Design review of a nanobody against a FimD/PapC C-terminal domain

Target sequence: MLKGEKAFAIIRLADNSYPPFGSIISNAKGRELGIISDDGFAWLTGINPNEEIRVSWGAEQQCVAKLPNKIEPSNKILLLCEK

Starting nanobody sequence: QVQLVETGGGLVQAGGSLRLSCAASGNTSRIKRMGWYRQAPGKQRELVAAIIRNGNAAYADSVQGRFTISRDNAKNAVYLQMNSLTPEDTAVYFCNAFVRVGSSPSGFENYWGQGTQVTVSS

Backbone model:
Amino acid sequence: MLKGEKAFAIIRLADNSYPPFGSIISNAKGRELGIISDDGFAWLTGINPNEEIRVSWGAEQQCVAKLPNKIEPSNKILLLCEK
Amino acid sequence: QVQLVETGGGLVQAGGSLRLSCAASGNTSRIKRMGWYRQAPGKQRELVAAIIRNGNAAYADSVQGRFTISRDNAKNAVYLQMNSLTPEDTAVYFCNAFVRVGSSPSGFENYWGQGTQVTVSS
């Protein structure tokens, strides 16, 4: 059974832009956790504290972020996603 | 190799509904995202809705609340229910699959269907 928490996240790139609408969010094992919506917003499922996630929108078009050590479903998580 | 076949397009009056279907065949185990793009005359192709295997979906702002994407993982099929259609929704709709390629951990390529015309009359 897949376990993990759920949370809303806002994903930002280093230049204050967002990954493109439709970008795929995966964990280190390649399991899909969510999709980037408008303005870098994403509903994430199956996530774990301190986990690294990868956001991909094409070959070699990707960035990496780290989930916080405490995940609170009622609050949006702001994540800096770095290439 | 993935082939995508769309059905369900047509002519509908404003306020009406249509349901698009897309079936994927071939090496479907590597499909990571399926979705629908549309292209209106003189405009660029734009993502309308996308869905991943666990059911999480994302929508363009212009269709949020009116369109619903769903998928049947056993059939490798994706559906787009389009309600409250307006003439601005008139476009060719393309089924799309984002497929993992090669040995690179993050490589993806897009596969496209032939497109199906949706025309909304006022």

The target is a FimD/PapC C-terminal domain-containing protein from Morganellaceae, and the sequence shown may be one domain of it. The site consists of strands and their adjoining loops, with exposed hydrophobic side chains at F21, I24 and I35 and an acidic one at E32. Residues are numbered sequentially along each chain, not by an antibody scheme.

In the starting nanobody, CDR1 residues K32 and R33 reach target E32 and G22, respectively. CDR2 lies along the target strand containing L33, G34 and I35, framework residues L47 and A60 rest on target F21, and CDR3 residues F98 and F108 cover target I24. All structures and changes in binding described here are computed, and none is measured. Each trial mutates the parent sequence, meaning the best design up to that point, and is compared with it.

Let's talk about R33Y+A58S, the first trial. It is predicted to hurt binding badly. In the parent sequence, binder R33 hydrogen-bonds to the backbone of target G22 and lies against I24, while A58 in CDR2 sits on target F21 and I35. The variant cannot be placed reliably on the target. Tyrosine may be a poor stand-in for arginine's flexible hydrogen-bond donor, and serine adds polarity at a hydrophobic spot, but their effects cannot be separated.

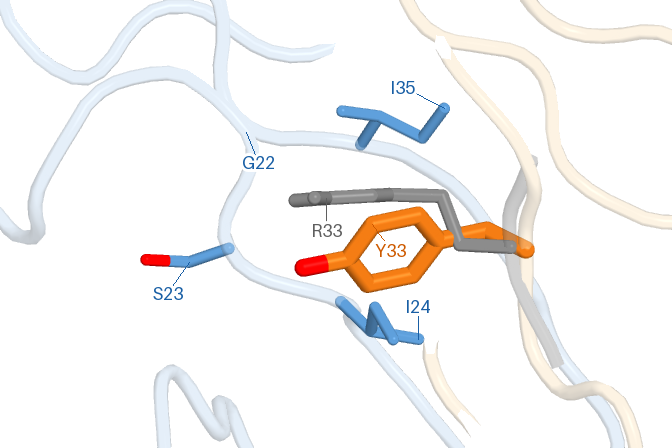
R33Y near target G22, I24 and I35, with the variant laid onto the parent's pose, the old side chain in gray, the new one in orange and target residues in blue. Each close-up shows one of several predicted models, with close polar atoms joined by dashes; the text follows the consensus of the predictions, so the two can differ.

With S106T, the binder may well bind the target more avidly, according to the prediction. This CDR3 serine only grazes target R54, S56, G58 and Q62, and the threonine only grazes target A59. The contacts do not explain the gain, though a β-branched residue might steady the loop. S106T is carried forward.

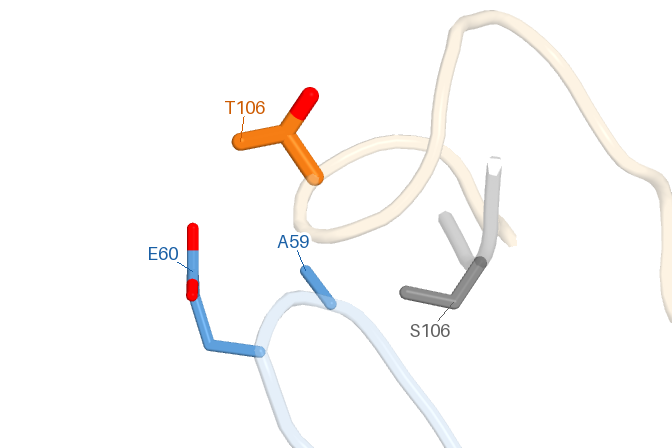
S106T beside target A59 and E60, with the old binder laid onto the new pose.

The I52V+P105F variant is expected to show binding on par with the parent sequence. In CDR2, valine keeps the isoleucine's packing on target E32 and I35 but loses G34. In CDR3, P105 has no lasting contact, and phenylalanine merely brushes target A28, R54 and Q62. Binder K32 gains a hydrogen bond to target S26. Either both mutations are tolerated or they offset each other, and neither is kept.

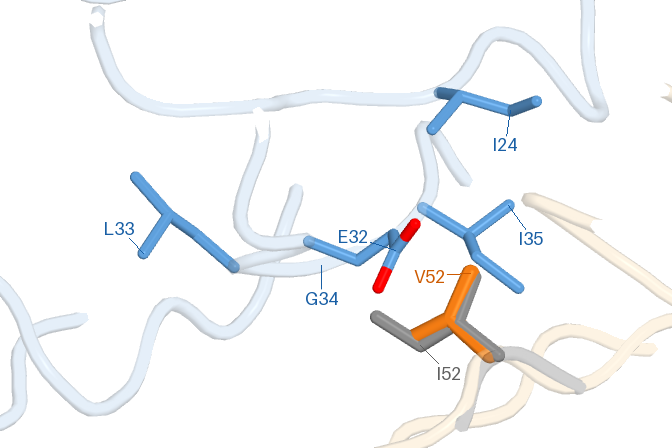
I52V with target I24, E32, L33, G34 and I35.

The predicted affinity of the K32Y variant, set against the parent sequence, comes out far behind. Binder K32 forms a salt bridge with target E32 and a hydrogen bond to the backbone of target G30. Tyrosine still lies against E32 but makes neither polar interaction, and a new backbone hydrogen bond from binder R53 to that glutamate does not compensate. The positive charge probably matters here.

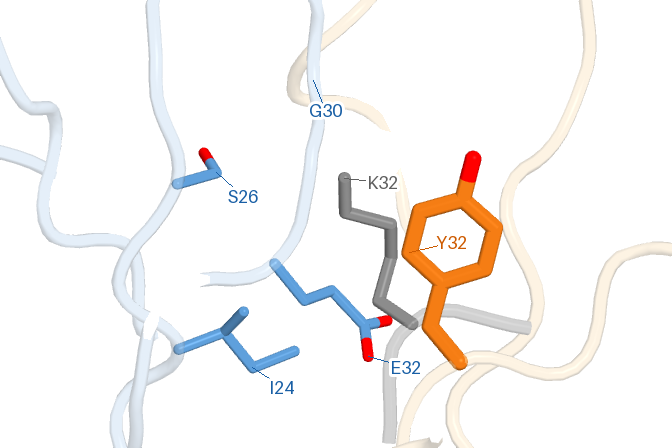
K32Y with target I24, S26, G30 and E32.

According to the structural model, N56G+P105Y sharply decreases binding. Binder N56, in CDR2, hydrogen-bonds to the backbone of target L33 and W43, whereas glycine has only a faint contact with target I35. Tyrosine at 105 settles against target S26, N27, A28, G30 and R54, and hydrogen-bonds to that arginine. The lost asparagine bonds may outweigh all this new surface, although the trial isolates neither mutation.

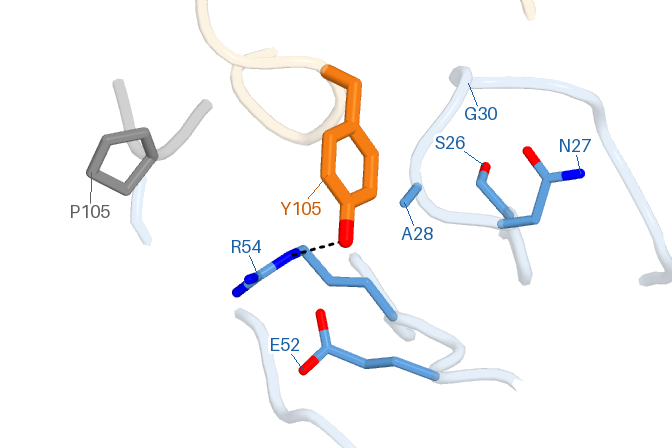
P105Y with target S26, N27, A28, G30 and R54, with the old binder laid onto the new pose.

Next comes A58G, which is predicted to hurt binding. The binder's alanine rests on target F21 and I35, while glycine scarcely reaches these residues or S37. Removing the methyl group probably leaves a small hydrophobic gap and may also loosen the binder's backbone.

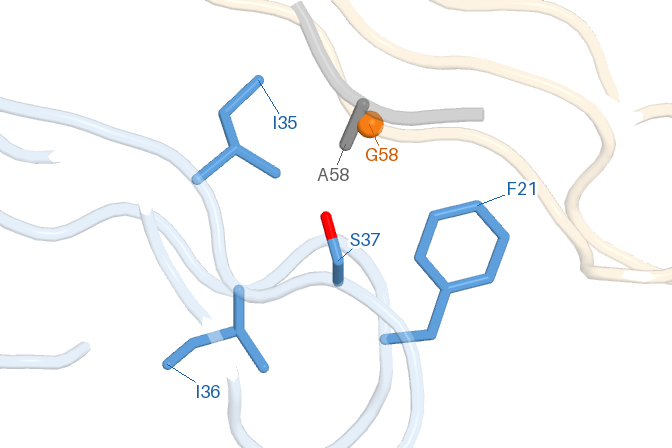
A58G with target F21, I35, I36 and S37.

With I52M, the binder is expected to bind far less avidly. Binder I52 fits against target E32, G34 and I35, but the methionine variant has no dependable pose. Since methionine is also hydrophobic, its longer, unbranched shape is the likely problem.

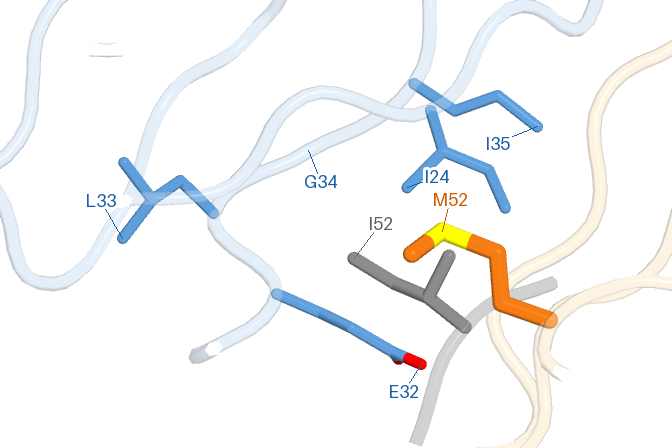
I52M with target I24, E32, L33, G34 and I35.

The R33N variant will presumably show much weaker binding than the parent sequence, going by the model. No credible arrangement of the complex emerges. Asparagine can donate hydrogen bonds, but it is probably too short to reach the backbone of target G22 or to lie along I24 as the binder's arginine does.

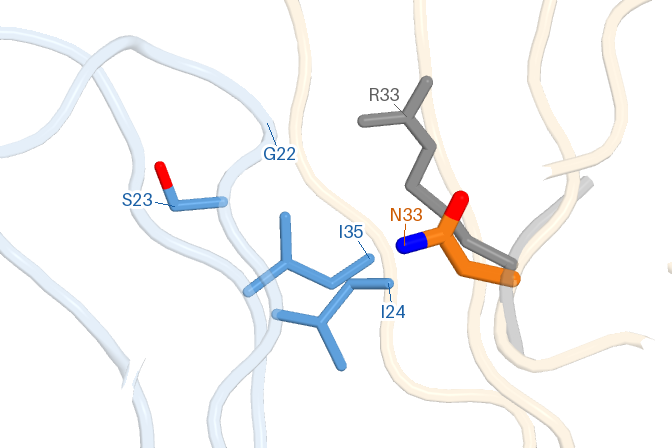
R33N near target G22, I24 and I35, with the variant laid onto the parent's pose.

For F98E+P105L, the computed affinity comes out behind that of the parent sequence. Binder F98 lies on target I24 and W57, while glutamate hardly meets I24. Leucine at 105, like the proline, finds no stable partner. The binder shifts, so that K32 loses its bonds to target G30 and E32, and F108 leaves target S56. A charge beside hydrophobic surface is a plausible cause, but the two mutations are not separated.

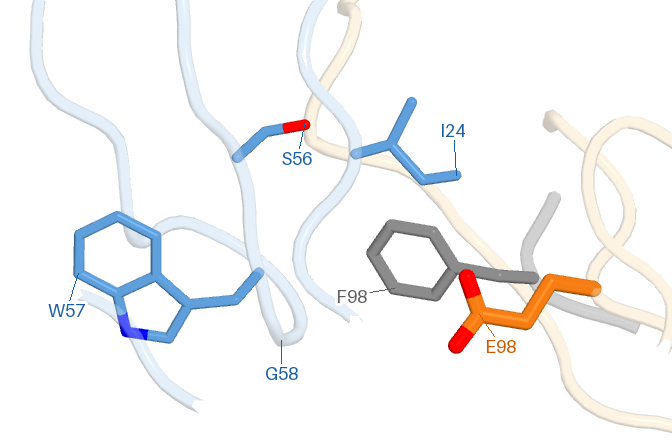
F98E with target I24, S56, W57 and G58.

In the structural model, I52N greatly decreases binding. The isoleucine's packing on target E32, G34 and I35 gives way to a complex with no well-defined pose. A polar amide seems ill suited to this close, largely nonpolar contact, where it may lose water without finding hydrogen-bond partners.

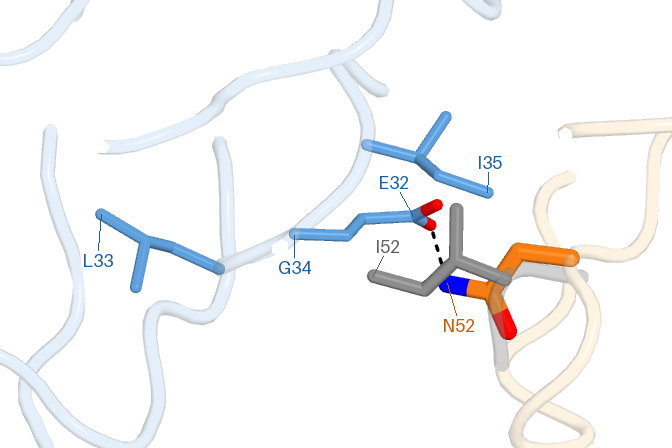
I52N with target E32, L33, G34 and I35.

Let's turn to N56R+F108Y. It is predicted to hurt binding severely. In the parent sequence, binder N56 bonds to the backbone of target L33 and W43, and binder F108 rests on target S56. The variant's position on the target is uncertain. Arginine may be too long for the asparagine's place, or the added hydroxyl at 108 may interfere, and the trial cannot tell which.

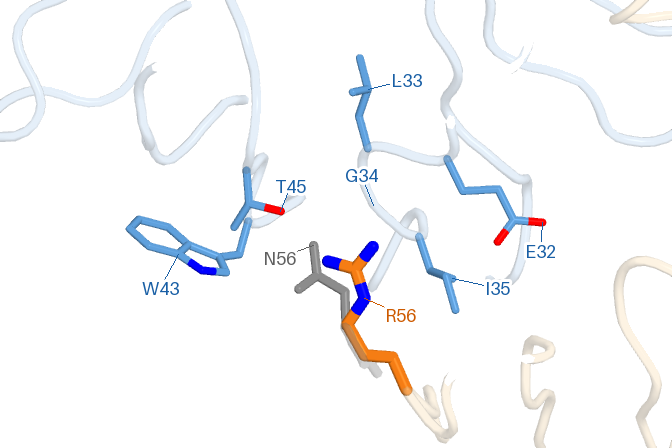
N56R with target E32, L33, G34, I35, W43 and T45.

With N56F, the prediction is that the binder binds less avidly. The ring packs against target W43 and T45 but cannot make the asparagine's hydrogen bonds to the target backbone. Binder K32 also loses its salt bridge to target E32. Other contacts appear, with binder P105 meeting target K29 and the backbones of binder R53 and F108 bonding to target E32 and A59, respectively. The added contacts apparently do not repay the lost polar ones.

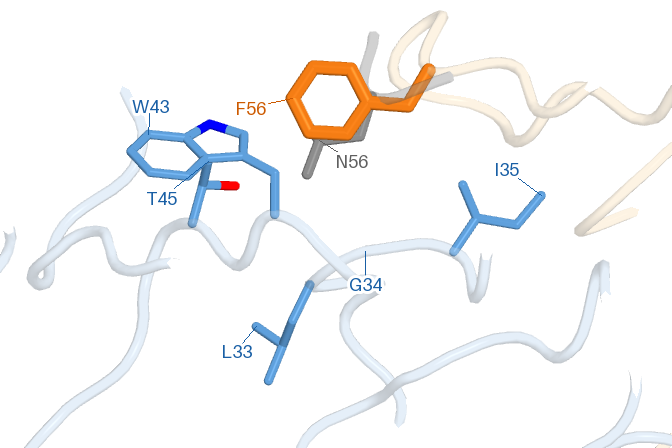
N56F with target L33, G34, I35, W43 and T45.

The F98L variant is expected to bind about as well as the parent sequence. Leucine gives up the phenylalanine's packing on target W57 and only skims I24, so the aromatic contact appears dispensable. This suggests that the earlier F98E+P105L result reflects more than loss of the ring. The parent sequence keeps F98.

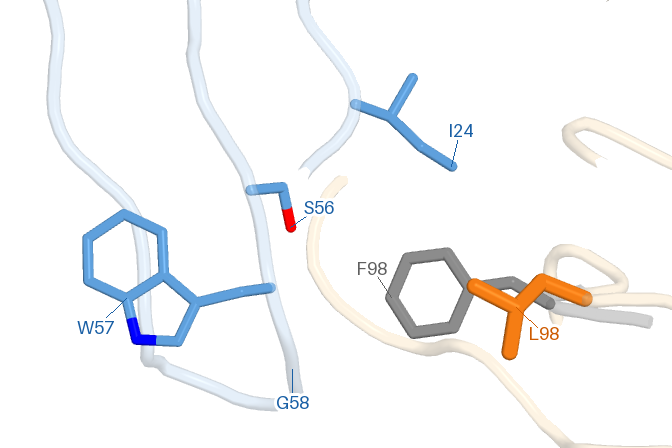
F98L with target I24, S56, W57 and G58.

The modelled affinity of the I52L variant comes out behind the parent's. Leucine meets the same target residues as isoleucine, namely E32, G34 and I35, but nearby binder N54 loses its hydrogen bond to target T45. Moving the branch point one carbon outward may be enough to nudge CDR2 out of position.

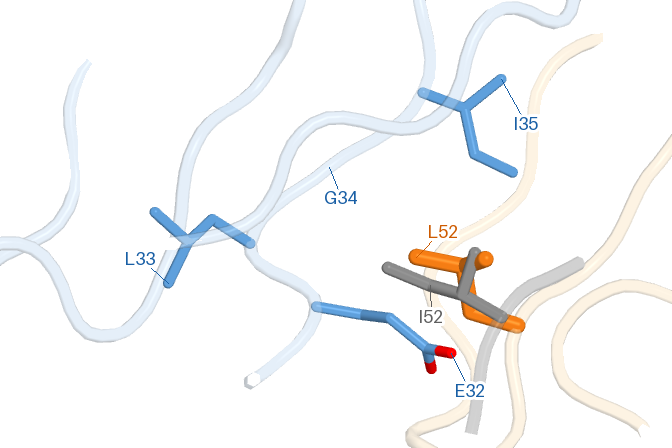
I52L with target E32, L33, G34 and I35.

According to the model, I52F decreases binding by a wide margin. The variant yields no trustworthy pose. Binder position 52 faces target G34, so it sits close to the strand's backbone, probably with too little room for a ring. Together with the other substitutions here, this points to a need for a compact, β-branched hydrophobe.

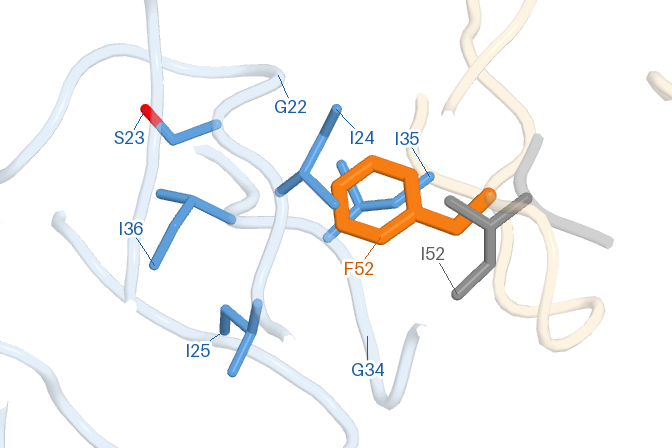
I52F near target G22, I24, G34 and I35, with the variant laid onto the parent's pose.

Now consider K32F, which is predicted to hurt binding greatly. Phenylalanine lies against target I24 and E32, but the lysine's salt bridge to E32 and hydrogen bond to the G30 backbone are gone. As with tyrosine, aromatic packing seems a poor exchange for the charged amino group.

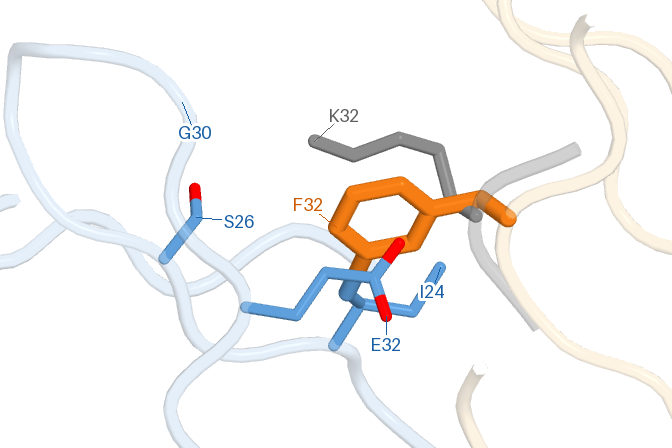
K32F with target I24, S26, G30 and E32.

With R53Y, the binder may well bind more avidly, by the model's estimate. This CDR2 arginine makes only glancing contact with target E32, whereas tyrosine packs on both R31 and E32. The ring probably covers the aliphatic parts of these side chains, and the mutation also removes a positive charge near target R31. The gain comes despite binder A58 losing its packing on target F21. R53Y joins S106T in the parent sequence.

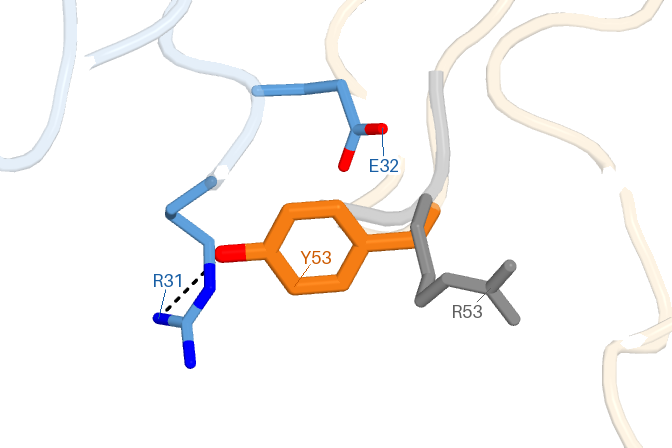
R53Y with target R31 and E32.

The I52L+Y53V variant is expected to show far weaker binding than the parent sequence. It replaces both the isoleucine on target E32, G34 and I35 and the tyrosine on target R31 and E32, and no convincing pose results. I52L alone was already unfavorable in the previous parent. Valine is probably too short to replace the ring, but its own share is unknown.

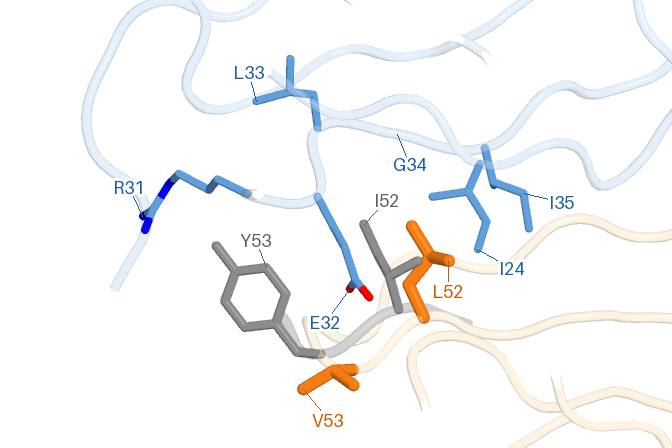
I52L+Y53V with target I24, R31, E32, L33, G34 and I35.

The predicted affinity of the Y59R+P105L variant, set against the parent sequence, comes out ahead. At CDR2 position 59, tyrosine and arginine alike only brush target F21. In CDR3, the proline's faint contacts with target A28, K29 and G30 become leucine packing on K29, presumably along its hydrocarbon stem. That is the more visible change, but neither mutation is tested alone, so the gain belongs to the pair. Both are carried forward.

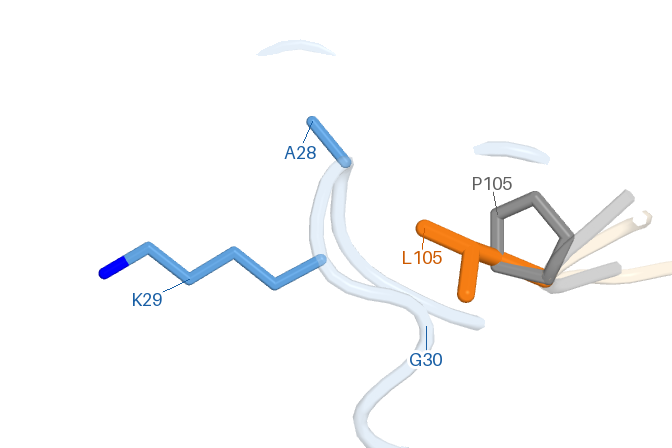
P105L with target A28, K29 and G30.

The best design overall carries R53Y+Y59R+P105L+S106T. It is predicted to bind far better than the starting nanobody, and its interface is modelled with confidence.

Final nanobody sequence: QVQLVETGGGLVQAGGSLRLSCAASGNTSRIKRMGWYRQAPGKQRELVAAIIYNGNAARADSVQGRFTISRDNAKNAVYLQMNSLTPEDTAVYFCNAFVRVGSSLTGFENYWGQGTQVTVSS

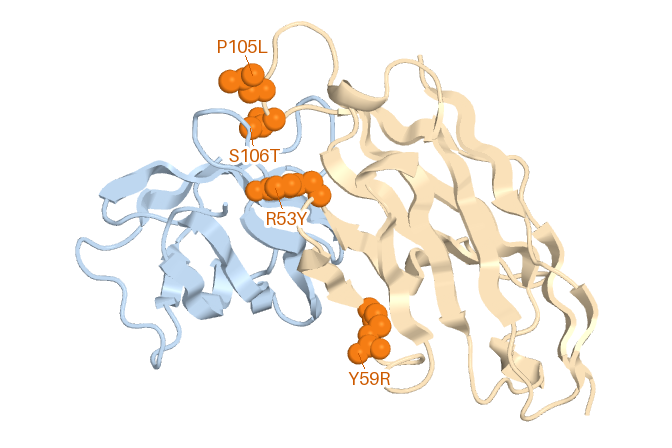
The whole final complex, with the target in pale blue, the binder in pale orange and the side chains that differ from the start as orange spheres.

Against this target, the predictions favor a precise fit of CDR1 and CDR2 around target G22, I24 and the stretch from G30 to I35. Binder position 32 prefers lysine, which pairs with target E32 and the G30 backbone, and position 33 prefers arginine, which reaches the G22 backbone. Position 52 prefers isoleucine against target I24 and E32 through I35, with valine tolerated in the one combination tried. Asparagine at 56 supplies hydrogen bonds to the backbone of target L33 and W43, and alanine at 58 supplies a small nonpolar contact with target I35. Binder N54 on target T45, and L47 and A60 on target F21, are present in the final model but untested, as is the like-charge approach of binder D61 to target D38.

The predicted gains lie around this core. Tyrosine at binder position 53 covers target R31 and E32. Threonine is favored at 106, and in the final model it packs on target R54 and hydrogen-bonds to S56 and Q62, alongside binder F108 on target I24 and S56 through A59. Leucine at 105, against target K29, is supported only together with arginine at 59. Position 98 accepts phenylalanine or leucine.

The predictions argue against aromatic residues at binder position 32, asparagine at 33, glycine at 58, and methionine, leucine, phenylalanine or asparagine at 52. Every variant that replaces R33 or N56 falls behind, and glutamate at 98 is suspect, though tried only in a pair. Above all, they favor keeping the salt bridge and the hydrogen bonds to the target backbone over trading them for more packing.